# Fitting a nanobody to a VapC family toxin

A surface that mixes acidic side chains, small nonpolar groups and exposed backbone poses a chemical dilemma: any polar group that a binder covers loses water and needs a replacement partner. Such is the site considered here, spanning helices, loops and strands of a bacterial VapC family toxin from a type II toxin-antitoxin system.

Target sequence: MRILLDTHIVLWALADSPRLSARAREVLTDPANDCWVSSGSVWEIVIKVALGKHHLGFPLAQLEAAIAEAGFQSLDVTMRHALAVEYVKTPHADPFDRLLLAQCEVETLRLLTTDKSLSQLHVALAC

Starting nanobody: QVQLVESGGGLVQAGGTLKLSCAASGSTSSIFLMAWYRQAPGKQRELVASIRLGIIISYADSVKGRFTISKDNAENTLYLRMNSLKPEDTAVYYCKARSNILGEKYDYWGQGTQVTVSS

This is the structural model for those sequences.
Amino acid sequence: MRILLDTHIVLWALADSPRLSARAREVLTDPANDCWVSSGSVWEIVIKVALGKHHLGFPLAQLEAAIAEAGFQSLDVTMRHALAVEYVKTPHADPFDRLLLAQCEVETLRLLTTDKSLSQLHVALAC
Amino acid sequence: QVQLVESGGGLVQAGGTLKLSCAASGSTSSIFLMAWYRQAPGKQRELVASIRLGIIISYADSVKGRFTISKDNAENTLYLRMNSLKPEDTAVYYCKARSNILGEKYDYWGQGTQVTVSS
Repeated sequence: MRILLDTHIVLWALADSPRLSARAREVLTDPANDCWVSSGSVWEIVIKVALGKHHLGFPLAQLEAAIAEAGFQSLDVTMRHALAVEYVKTPHADPFDRLLLAQCEVETLRLLTTDKSLSQLHVALAC
Repeated sequence: QVQLVESGGGLVQAGGTLKLSCAASGSTSSIFLMAWYRQAPGKQRELVASIRLGIIISYADSVKGRFTISKDNAENTLYLRMNSLKPEDTAVYYCKARSNILGEKYDYWGQGTQVTVSS
């Protein structure tokens, strides 16, 4: 399965956080799954670190290498992805989540997320 | 190329313990995920336990609390310690590795090792 990780899942996977659910661990360790990280999530992480709302436990400059070493594929945000956000219908207006959903539609990915409001979407994998 | 060689299988009585090893050789620095699978006669191959980055671990429900996966990065060896073995654990056990080389993913399999649990 081709899976896009939401931003919290990326952070928790790289830190081996106890916040990773058993379901998320199963998805992340299933060899049949290809896991992707959006540069939109990287940007969200940069913002949260700059605001003091998140502690990575390693230098931010090492984030791209950590993603690659985890075997996660990088997904750049393209003009096509940004335009596709217009057609995303979601119960809330979080711009980062809407971008991730748009990328899932364009790139044929499933979104692994802890957000229960998104988990009812067929594109979402609730954890 | 990665080569995987399993060892440590054998015959054991129910309630017994075995430790499987999978030695990885070749281009091992690009391996990001390793796993144990098993295949019983007449059944599909099933995932038993897996480990990403040597730290993120999951188990099949049927083995939780009885089996422990670990990896020795210095020796590039994956382990499966199997405790409280049951006859239904009888299978050929396979080691799998996934690597990422320049964005391309490659899967490698060992030849398997037989585990037989007698009642």

All structures and outcomes here come from computational prediction, not from experiment. Numbering is sequential along each chain rather than following an antibody scheme. Each round alters the template, the best design so far, and is compared with it. Substitutions are always in the binder.

## 1. I55->R and I56->L

The modelled interface improves with I55->R and I56->L in CDR2. R55 preserves the isoleucine's contact with target D16 and adds a hydrogen bond to the backbone of target L14. L56 still touches target A13 but exchanges R25 and T29 for D16. The new hydrogen bond plausibly helps, although the two effects cannot be separated. Both substitutions enter the template.

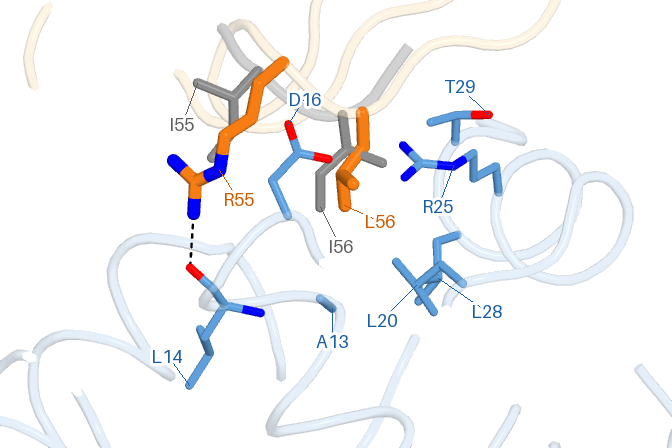
I55->R and I56->L near target A13, L14, D16 and T29, with old side chains gray, new ones orange and target residues blue. Each close-up shows one of several predicted models, with close polar atoms joined by dashes; the description keeps to bonds found in a majority of the models.

## 2. L53->Y and L56->V

Combining L53->Y with L56->V in CDR2 is predicted to be severely damaging. In the template, L53 rests on target A70, and L56 on A13 and D16. The variant has no reliable placement, so crowding by tyrosine and the shorter reach of valine are only possible explanations. Neither is kept.

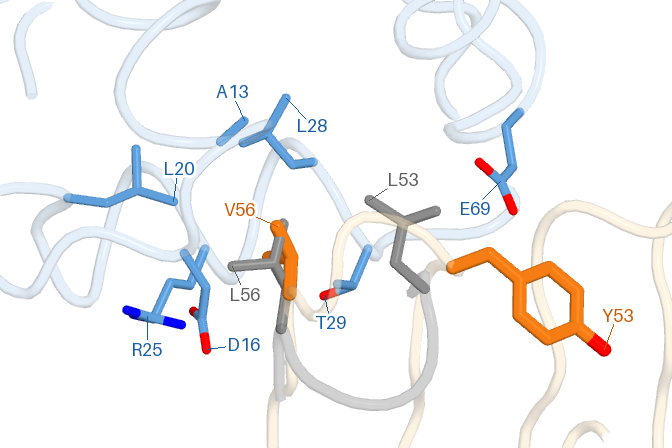
L53->Y and L56->V with target A13, D16, L28 and E69.

## 3. S50->Q

S50->Q in CDR2 is computed to be strongly unfavorable. Serine lies against target T29 and hydrogen-bonds to its backbone. Glutamine can also donate hydrogen bonds, but is probably too long for so close an approach. The binding mode becomes uncertain, and S50 stays.

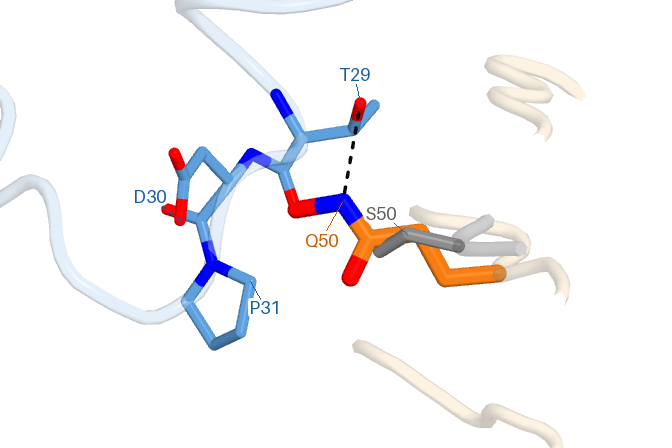
S50->Q beside target T29, D30 and P31.

## 4. S58->I

With S58->I, at the end of CDR2, the modelled interface deteriorates sharply. Serine touches target E26 and hydrogen-bonds to T29. Isoleucine puts branched hydrocarbon in place of a hydroxyl among polar neighbors, which may explain why no dependable pose emerges. The template is unchanged.

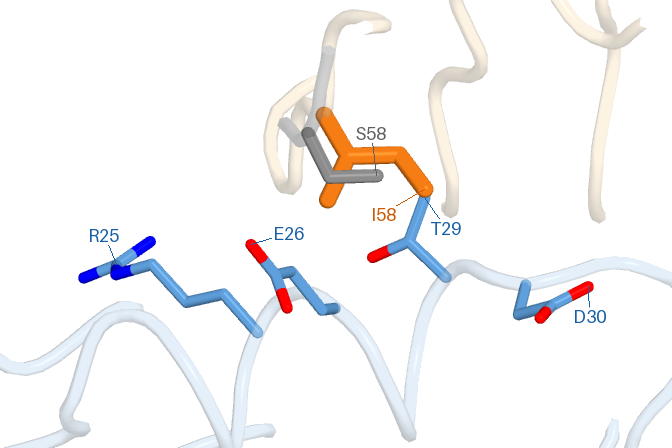
S58->I beside target R25, E26 and T29.

## 5. F32->L and K105->L

The pairing of F32->L in CDR1 with K105->L in CDR3 is predicted to be highly damaging. F32 covers target A70 and G71. K105 forms a salt bridge with target D34, hydrogen-bonds to the G71 backbone and touches Q73. Leucines offer neither the broad ring nor the charge, but the complex is too uncertain to show which loss matters. Both are discarded.

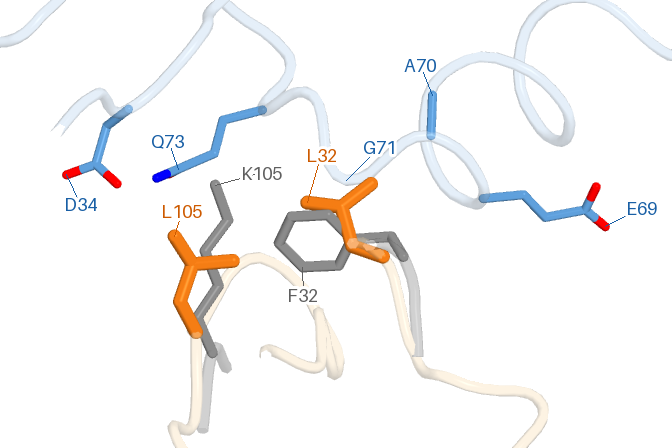
F32->L and K105->L, overlaid on the earlier design's pose, with target D34, A70, G71 and Q73.

## 6. R52->N and L56->T

Together, R52->N and L56->T in CDR2 are computed to be very unfavorable, leaving no credible pose. R52 hydrogen-bonds to the backbones of target L28 and A70 while lying against F72, a span that asparagine is unlikely to cover. Threonine also reduces the nonpolar surface offered to target A13. Either could be responsible, and the template stands.

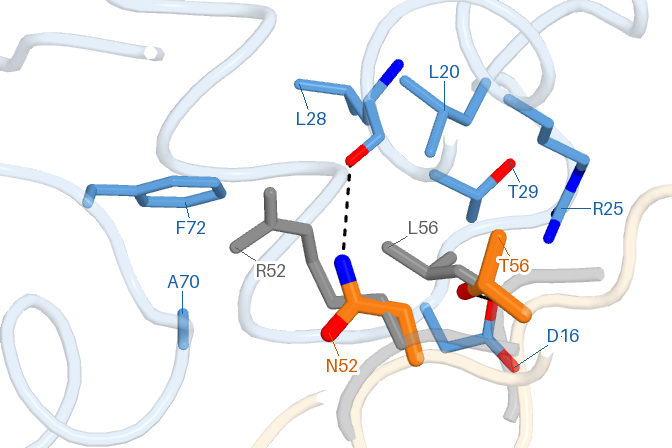
R52->N and L56->T with target D16, L28, A70 and F72.

## 7. S58->K and N100->I

The modelled interface deteriorates under S58->K and the CDR3 substitution N100->I. K58 gives up serine's hydrogen bond to target T29 and its E26 contact, instead touching T29 and forming a salt bridge with D30. I100 meets target Q73, whereas asparagine only grazes A68 and G71.

Other contacts shift too: binder L33 and S50 lose their packing against T29, S50 gains target P31, and binder L56 moves from target A13 to R25. The new salt bridge apparently does not repay the disturbance, and the pair is dropped.

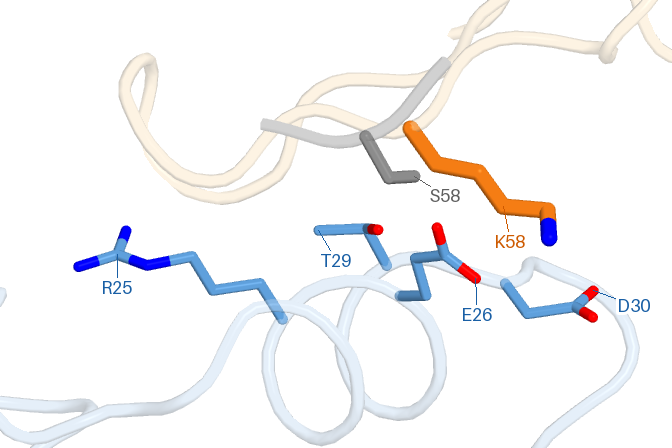
S58->K with target E26, T29 and D30.

## 8. S50->E and S58->F

S50->E with S58->F is predicted to be deeply damaging, and the binder cannot be placed with confidence. Both serines hydrogen-bond to target T29. Charged glutamate cannot donate to a backbone carbonyl, and phenylalanine has no hydroxyl, so both links are probably lost. The serines remain.

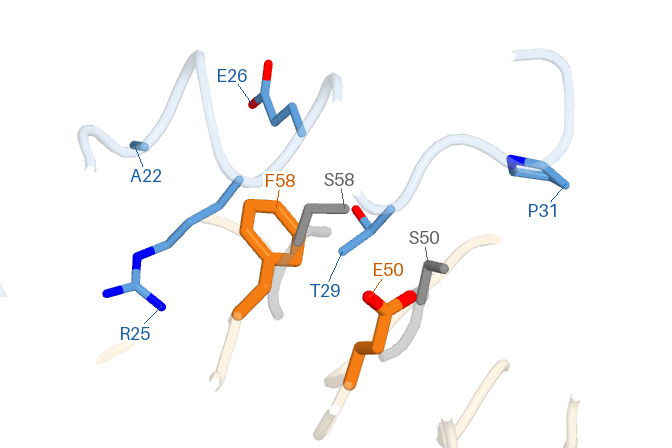
S50->E and S58->F with target E26, T29 and P31.

## 9. R98->L

R98->L in CDR3 is computed to be strongly favorable. Arginine touches target P31, hydrogen-bonds to its backbone and forms a salt bridge with D34. Leucine keeps only the contact with P31, and binder K105 also lets go of target G71 and Q73.

The lost contacts do not explain the gain. One inference is that proline's nonpolar ring suits a compact hydrocarbon neighbor, which avoids the cost of dehydrating a charge. L98 joins the template.

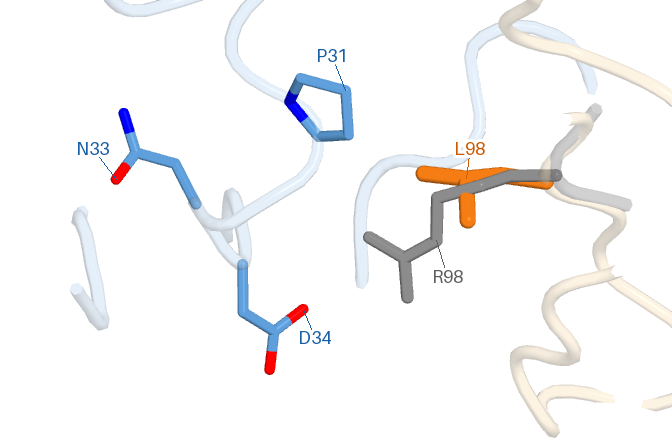
R98->L with target P31, N33 and D34.

## 10. L98->D

After L98->D, the modelled interface deteriorates greatly. Aspartate scarcely reaches target P31, and binder K96 loses its contact with that proline too. Leucine and the stem of arginine both offer hydrocarbon to the ring, so short, charged aspartate probably fails for lack of it. L98 is retained.

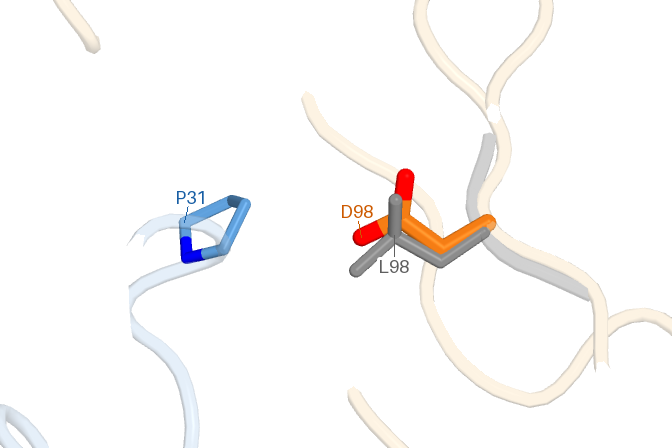
L98->D beside target P31.

## 11. R52->N and L56->D

R52->N combined with L56->D is predicted to be severely damaging. Asparagine again removes the arginine that links the target's L28 and A70 backbones. Aspartate replaces the leucine lying on target A13 and D16, where it may repel the latter. With no trustworthy structure, the effects remain entangled, and neither is adopted.

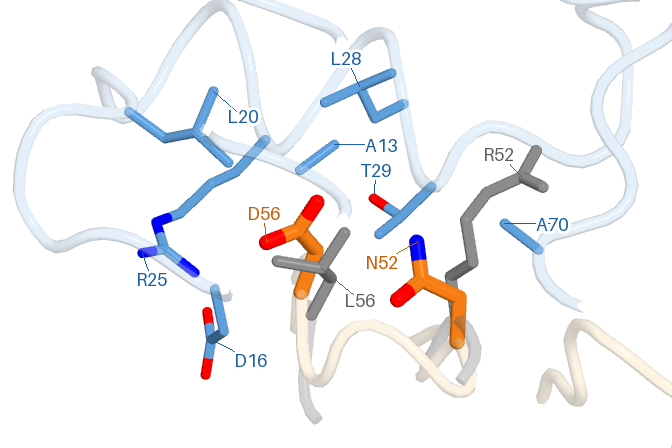
R52->N and L56->D, overlaid on the earlier design's pose, with target A13, D16, L28 and A70.

## 12. R52->S

R52->S alone is computed to be highly unfavorable, and the pose is again unresolved. Serine presumably cannot bridge the target's L28 and A70 backbones or cover F72. This round isolates position 52, suggesting that losing arginine could suffice to explain rounds 6 and 11. R52 stays.

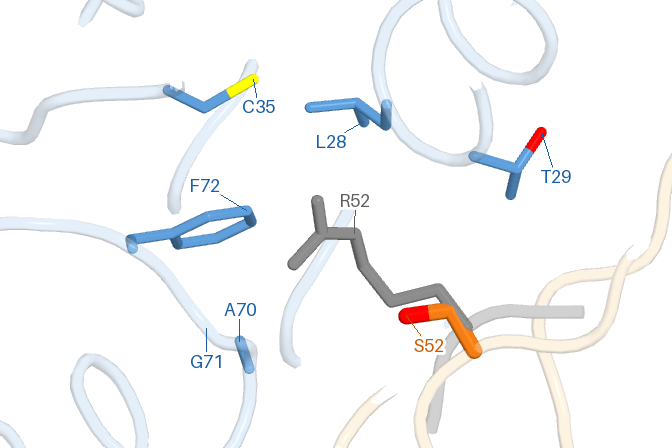
R52->S with target L28, A70 and F72.

## 13. S58->W

S58->W is predicted to be damaging. Tryptophan still touches target E26 but lacks the hydrogen bond to T29. In the framework, binder K64 loses its salt bridge with E26, although binder D61 also escapes that residue's like charge.

Tryptophan does less harm than isoleucine, so size alone is not the explanation. Every replacement tried here lacks serine's hydroxyl, the likelier common factor. The template keeps S58.

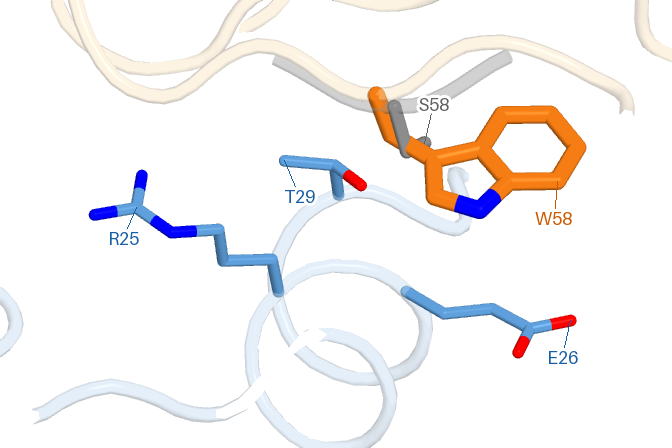
S58->W with target R25, E26 and T29.

## 14. L53->S and N100->R

L53->S together with N100->R is computed to be favorable. Where leucine packs on target A70, serine only brushes E69 and A70. Arginine turns a marginal position into a well-connected one, forming a salt bridge with target D34, hydrogen-bonding to the G71 backbone and lying against Q73.

Meanwhile, binder K105 loses its bridge to D34, R55 leaves target D16, and L56 gains target L28. R100 seems to assume the role K105 once played, though its contribution is not isolated. Both substitutions are carried forward.

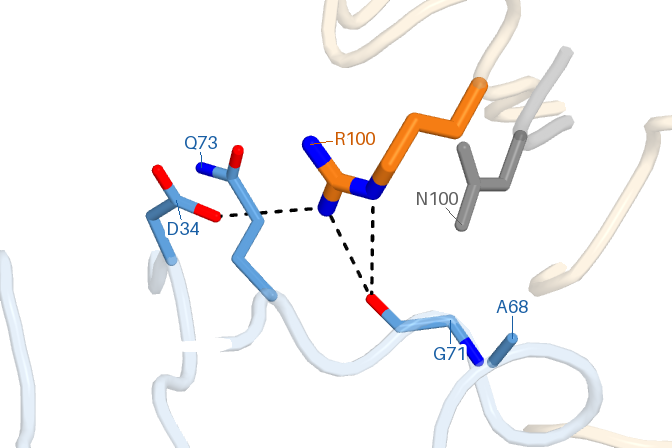
N100->R with target D34, A68, G71 and Q73.

## 15. S50->E and R55->D

The modelled interface deteriorates drastically with S50->E and R55->D, and no convincing pose remains. S50 and R55 hydrogen-bond to the backbones of target T29 and L14, respectively. Carboxylates cannot replace them as donors, and D55 may also repel target D16. Their separate costs are unknown, and neither is kept.

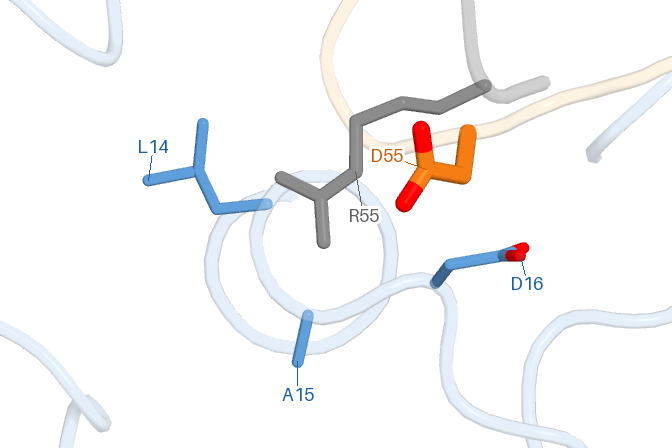
R55->D with target L14, A15 and D16.

## What the target asks of a binder

The best design is the template from round 14, carrying L53->S, I55->R, I56->L, R98->L and N100->R. Its interface is confidently modelled and is predicted to be far better than the starting one.

Final nanobody: QVQLVESGGGLVQAGGTLKLSCAASGSTSSIFLMAWYRQAPGKQRELVASIRSGRLISYADSVKGRFTISKDNAENTLYLRMNSLKPEDTAVYYCKALSRILGEKYDYWGQGTQVTVSS

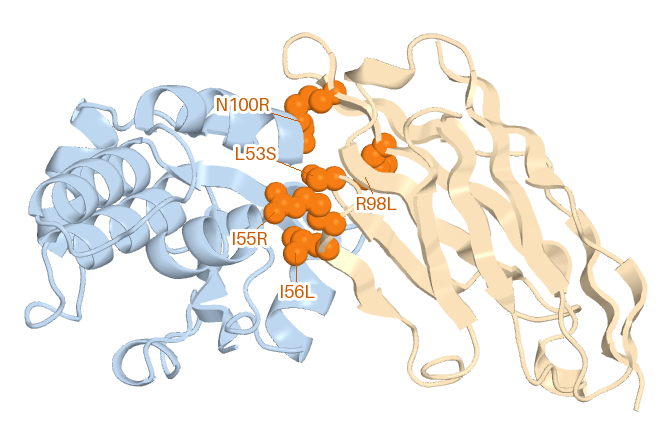
The final complex, with the target pale blue, the binder pale orange and side chains that differ from the start as orange spheres.

The predictions favor small hydroxyl side chains at binder positions 50 and 58 to engage target T29, and arginine at 52 to span the L28 and A70 backbones. Around target P31 they favor nonpolar packing, notably from binder L98, supported by L33, Y37, L47 and K96.

On evidence from paired substitutions only, they also favor long, positive donors at binder 55 and 100, facing the target's L14 backbone and its D34 and G71. Leucine at 56 suits target A13 and L28. Binder F32 covers target G71 but is never tested alone, while close packing at 53 appears dispensable.

The changes to avoid, by these predictions, are enlarging S50 or S58, shortening R52 and placing charge at 98. Every variant that introduces an acidic side chain fares much worse, and a new salt bridge is no guarantee of a better modelled fit.